# Mutating a nanobody against coiled-coil-helix-coiled-coil-helix domain-containing protein 7

The target was coiled-coil-helix-coiled-coil-helix domain-containing protein 7 from Opiinae, possibly a single domain of it. Its site was a largely helical surface mixing hydrophobic and charged side chains.

Target sequence: MAKNKSEIETVRQEAILKNPCFEESEGTRKCLEKNVYDRKPCFLYFENFKRCKQFWNIVKWTRRSEGIEPELPPPDERKKIKAEFMQKLHGQ

Starting nanobody: QVQLQESGGGVVGPGGSLRLACAFSGRNFPRTVLAWFRQTPGEERDFVAAISGSGRDKSYGDFVEGRFTITRDNAKNTVNLQMNFLKPEDTADYYCAAIRLSPYFILLFYWGQGTQVTVSS

Computed backbone of the complex, before any changes:
């Protein structure tokens, strides 16, 4: 199967649209590849990925209950929303 | 004004169980995402569990390992955390949180005062 850079980038952009934790999952995959699929040295990457999923679930559920579309914020809004969440989590 | 009051904390031996409750007062409980966080002195709050407004979706922190269950009762405006097989590492202040959106789509967090859970051997 021949793949060109345009097709690869399209698949990547679709994954990012659907998965707000795409970069975290990629970090985990790269760590596993570097460590010959030994999970132990990659513990922090797995934890980071799980925390990312927990956070975006809360955001999506909150937007759904308020009737907001899209439920998953578009990529260009995600950094700001994450920063707001972290600020409010710490009561600051 | 949203207000949250936790209860049900206490002292229990390892392997024991506790049921935390959080009473919500304010508008729109059925639309509100509810969560539990915990905190030990000198550390940031750690995620324990969250439940969607409908109650159909739940998420748990990694350390929970299937030992805790979050539920909500929309008739009583309460959220509960059933904690089983408690370990000394679960010792913390447990905080109930309500999460909404402002009219400008900014996340709003409302916090309870916390309830202490102590697991001692």

All structures and mutation effects below were computed, not measured. Numbering runs sequentially along each chain, without an antibody scheme. Residues belong to the binder unless assigned to the target, and the parent sequence means the best design at that point.

## 1. I99F/L108Q/F109L

I99F/L108Q/F109L, all in CDR3, was predicted to favor binding. F99 kept the isoleucine's contact with target I58 and also reached target F85, plausibly bridging the two with its larger ring. L109 preserved packing against target F85 and K88, while position 108 remained peripheral. No mutation was isolated, and all three entered the parent sequence.

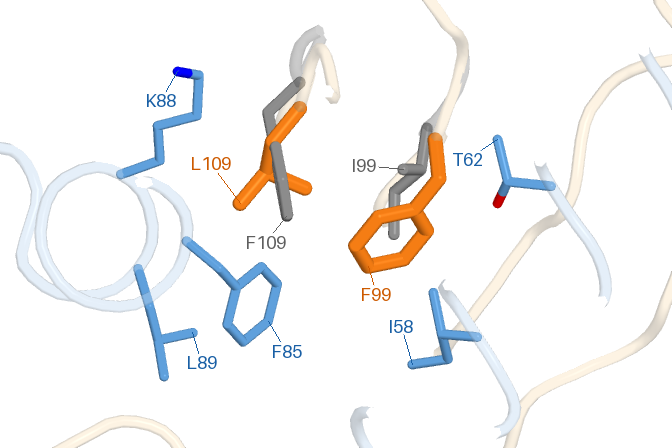
F109L and I99F near target I58, T62, F85, K88 and L89, with old side chains gray, new ones orange and target residues blue. Throughout, dashed lines are the polar contacts of just the one model drawn; some don't hold up in repeat predictions, and the text doesn't count them.

## 2. S59P/R100K/Q108D

Put simply, S59P/R100K/Q108D left predicted binding about where it was. In CDR2, P59 packed on target Q54 and W61, which serine had only grazed. In CDR3, D108 gained a salt bridge to target K88, but K100 lost arginine's bridge to target E66. Gains and losses may have cancelled, and the parent sequence stayed.

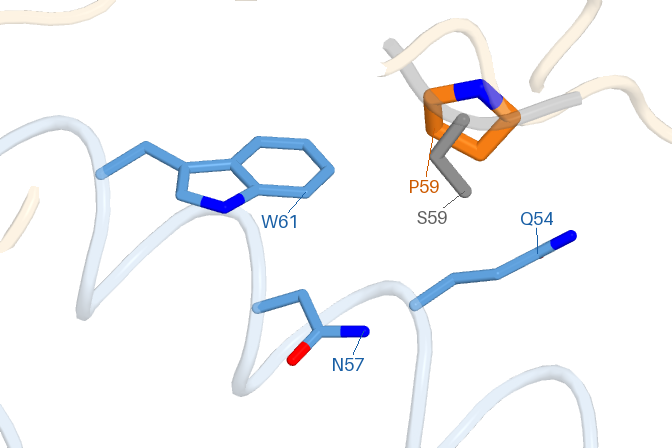
S59P beside target Q54, N57 and W61.

## 3. F99L/L101F/I106F

With F99L/L101F/I106F, computed affinity worsened sharply, and no reliable pose emerged. In the parent, F99 had spanned target I58 and F85, L101 had rested on target T62, R63 and E66, and I106 had made little contact. Losing the ring at 99 or crowding at 101 could have been responsible.

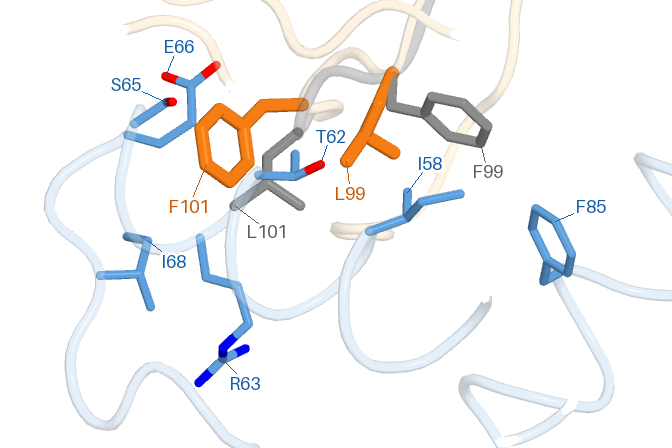
L101F and F99L overlaid on the parent's pose, near target I58, T62, R63, E66 and F85.

## 4. I51P/F105M/L107V

I51P/F105M/L107V sent predicted affinity far down, leaving the complex unresolved. F105 had packed on target I68, and L107 on target T62 and F85. Valine may have been too short to replace that leucine, or proline may have distorted the strand leading into CDR2.

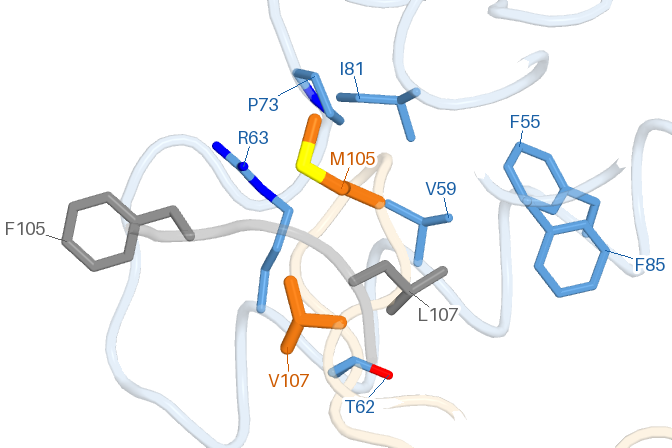
L107V and F105M overlaid on the parent's pose, near target F55, V59, T62, R63, I81 and F85.

## 5. R31L/D57Q/L107I

R31L/D57Q/L107I was expected to weaken binding. Neutral Q57 still touched target W61 but lost the salt bridge to target R64. I107 kept target F85 and gained V59, while giving up packing on target T62 and a backbone hydrogen bond to target K88. These losses apparently outweighed new contacts between CDR1's L31 and target S65.

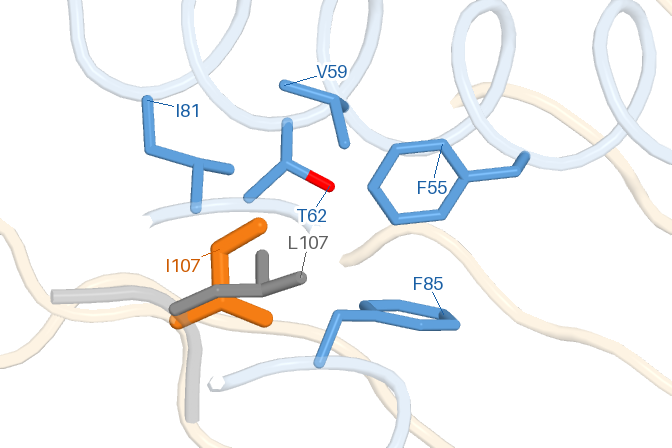
L107I among target F55, V59, T62, I81 and F85.

## 6. V33T/K58T/L101V

V33T/K58T/L101V had a roughly neutral influence on modelled binding. In CDR1, T33 traded valine's packing on target W61 and T62 for a hydrogen bond to the latter, which its hydroxyl makes possible. V101 kept target T62 and reached I68 but left R63 and E66. Position 58 stayed marginal, and nothing was carried forward.

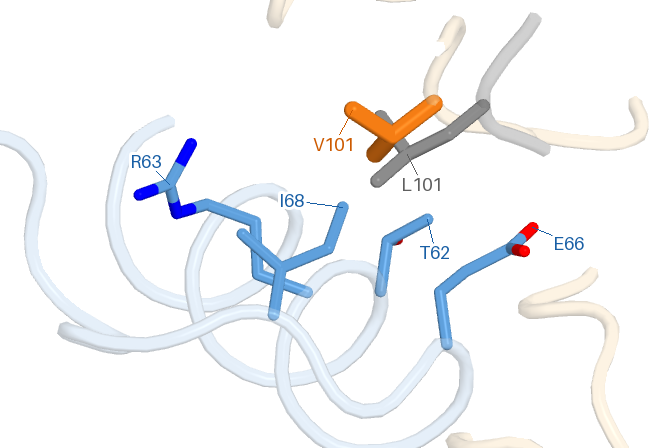
L101V near target T62, R63, E66 and I68.

## 7. A50E/S59M/L109R

A50E/S59M/L109R made the binder stick far less tightly in the prediction, with no dependable pose. A50 had packed on target I58, and L109 on target F85 and K88. Placing charges against these hydrophobic contacts was probably costly, and R109 might also have been repelled by the target lysine.

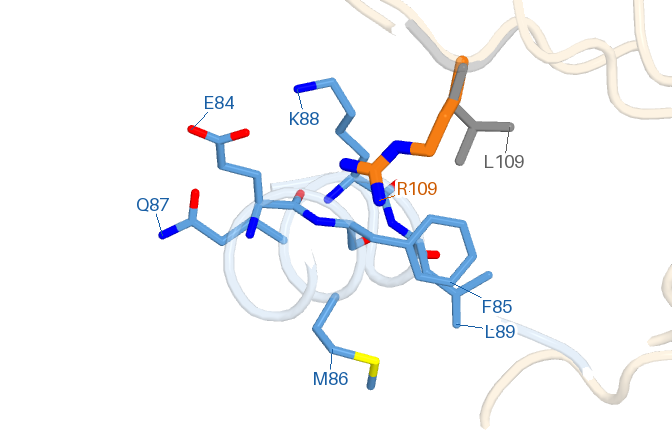
L109R overlaid on the parent's pose, near target E84, F85, K88 and L89.

## 8. S52W/D57E/L107Y

For S52W/D57E/L107Y, predicted affinity fell steeply and the binder could not be placed with confidence. S52 and D57 had both lain against target W61, and L107 against target T62 and F85. All three replacements were larger, suggesting too little room at one or more of these positions.

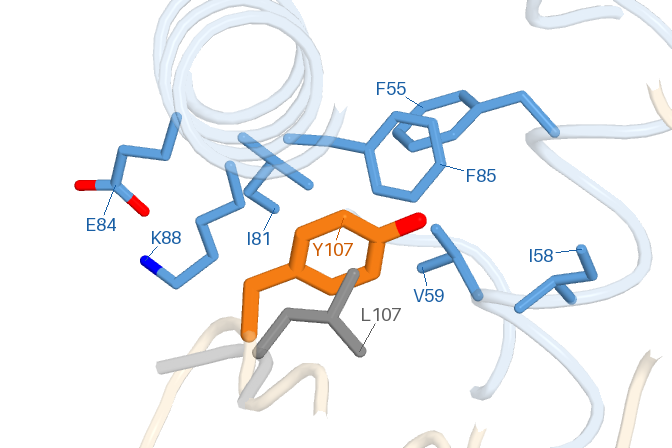
L107Y overlaid on the parent's pose, near target F55, V59, I81, F85 and K88.

## 9. I51Y/G53R/D57E

I51Y/G53R/D57E, all in CDR2, brought a large drop in computed affinity and no trustworthy pose. I51 and G53 had only brushed target W61 and S65, respectively, so lost contacts there explained little. Added bulk, or a longer acid facing target R64, may have disturbed the loop.

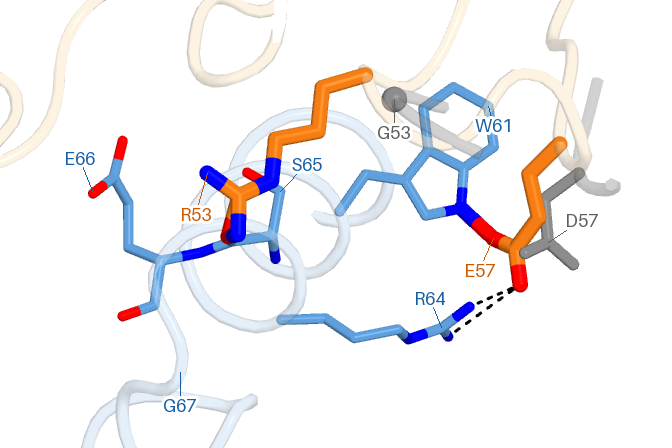
D57E and G53R near target W61, R64, S65 and E66.

## 10. V33A/S52T/G53L

V33A/S52T/G53L was expected to weaken binding greatly, and its pose was uncertain. V33 had packed on target W61 and T62, with S52 also against that tryptophan. Alanine may have left a gap, while branched side chains at 52 and 53 may have crowded CDR2.

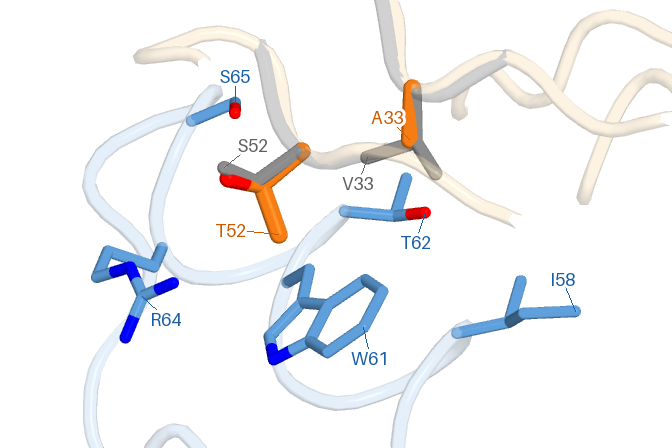
V33A and S52T overlaid on the parent's pose, near target I58, W61, T62 and S65.

## 11. V33Y/D57G/S59Y

V33Y/D57G/S59Y strongly disfavored predicted binding. Y33 added a hydrogen bond to target E66, and Y59 one to target N57, but the pose shifted. G57 lost the salt bridge to target R64, F47 left target Q54, and A50 left target I58. The tyrosines seemed to make their contacts at the expense of the existing fit.

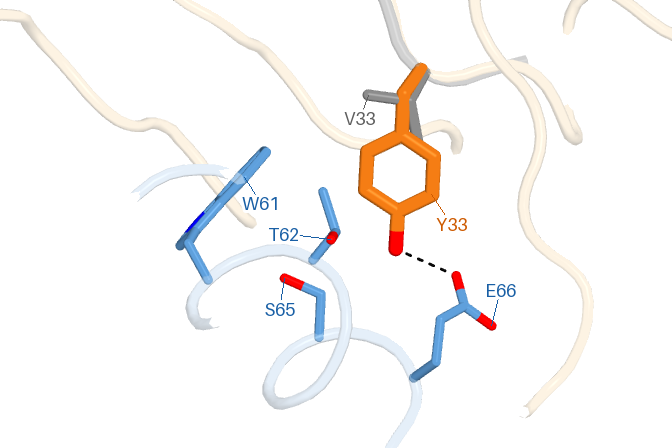
V33Y near target W61, T62, S65 and E66, with the parent overlaid on the variant's pose.

## 12. S52N/R100P/F105W

S52N/R100P/F105W left the binder much less sticky in the model, without a credible pose. Proline could not reproduce R100's salt bridge to target E66 and may have bent CDR3. The other mutations enlarged side chains that had touched target W61 and I68, so the cause remained open.

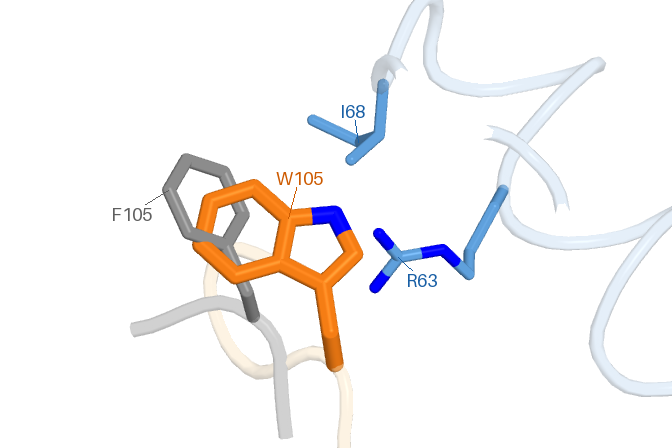
F105W overlaid on the parent's pose, near target R63 and I68.

## 13. S59I/L107E

With S59I/L107E, predicted affinity worsened greatly and no firm pose was found. S59 had only skimmed target Q54, N57 and W61. The likelier cause was the glutamate, which put a charge where L107 had packed against target T62 and F85.

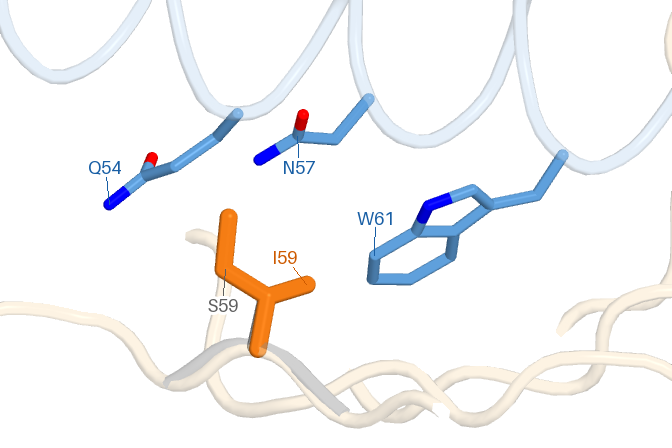
S59I overlaid on the parent's pose, beside target Q54, N57 and W61.

## 14. V33T/K58T/L101A

V33T/K58T/L101A moved computed affinity up. T33 again hydrogen-bonded to target T62, and T58 remained marginal. A101 packed on target R63 and formed a backbone hydrogen bond to target E66. Nearby, I106 gained target E77 and I81, while F105 left target I68.

Only position 101 differed from variant 6, so alanine was preferred to valine in this background, perhaps because it let CDR3 settle closer. All three mutations joined the parent sequence.

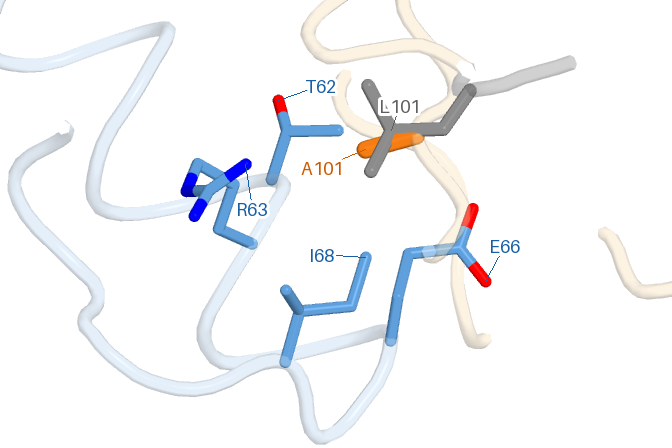
L101A near target T62, R63, E66 and I68.

## 15. L34M/S102T/P103R

L34M/S102T/P103R was expected to leave binding essentially unchanged. Position 34 in CDR1 had no consistent target contact, and CDR3 positions 102 and 103 only grazed target I68 before and after. That detachment probably explained the tolerance, and the parent sequence was kept.

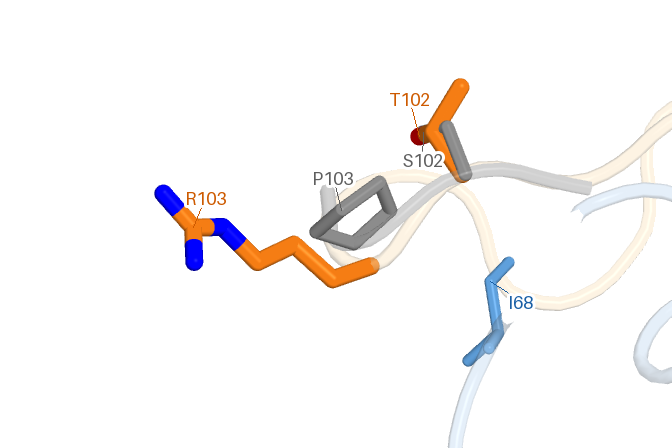
S102T and P103R near target I68.

## 16. G53A/I106P

G53A/I106P favored binding in the prediction. P106 kept target I81, lost target E77 and gained a backbone hydrogen bond to target R63, possibly by holding CDR3 in a suitable turn. A53, like the glycine, hardly touched target S65. Elsewhere, R31 and framework R45 gained backbone hydrogen bonds to target S65 and L89, respectively, while D57 lost its bridge to target R64. Both mutations were kept, their contributions unseparated.

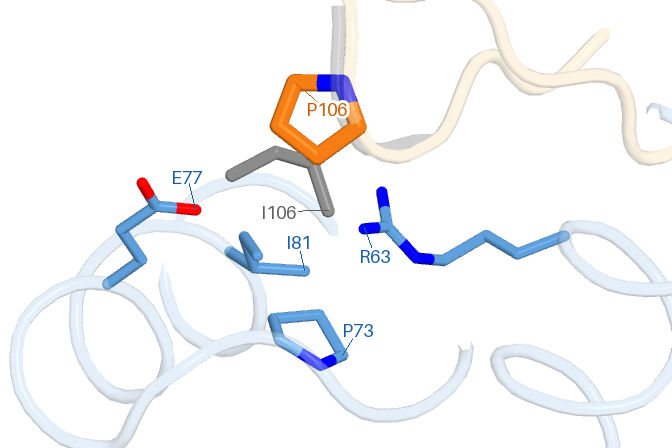
I106P near target R63, P73, E77 and I81.

## What this target wants from a binder

Variant 16 was the best overall, with a confidently modelled interface and far better predicted binding than the start. It carried V33T/G53A/K58T/I99F/L101A/I106P/L108Q/F109L.

Final sequence: QVQLQESGGGVVGPGGSLRLACAFSGRNFPRTTLAWFRQTPGEERDFVAAISASGRDTSYGDFVEGRFTITRDNAKNTVNLQMNFLKPEDTADYYCAAFRASPYFPLQLYWGQGTQVTVSS

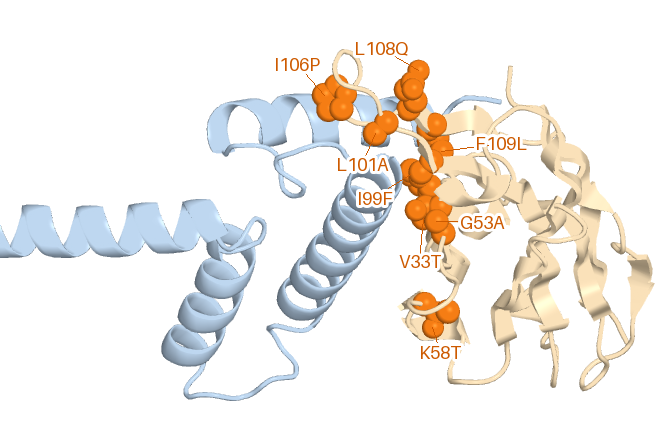
The final complex, with the target pale blue, the binder pale orange and side chains that differ from the start as orange spheres.

The predictions favored a hydrophobic center: aromatic F99 against target I58, T62 and F85, L107 against target F55, V59, T62 and I81, and L109 against target F85 and K88. A50 and framework F47 covered target I58, while framework F37 and W111 met target L89.

Around this center, they favored compact residues and specific polar contacts: S52 and D57 beside target W61, T33 hydrogen-bonding to target T62, and R100 pairing with target E66. Small A101 and rigid P106 made backbone hydrogen bonds to target E66 and R63.

The predictions argued against charges at 50, 107 or 109 and bulky side chains at 33, 52 or 53. Every variant replacing S52, D57 or L107 fared worse, although these mutations always came with others, so each warning is an inference.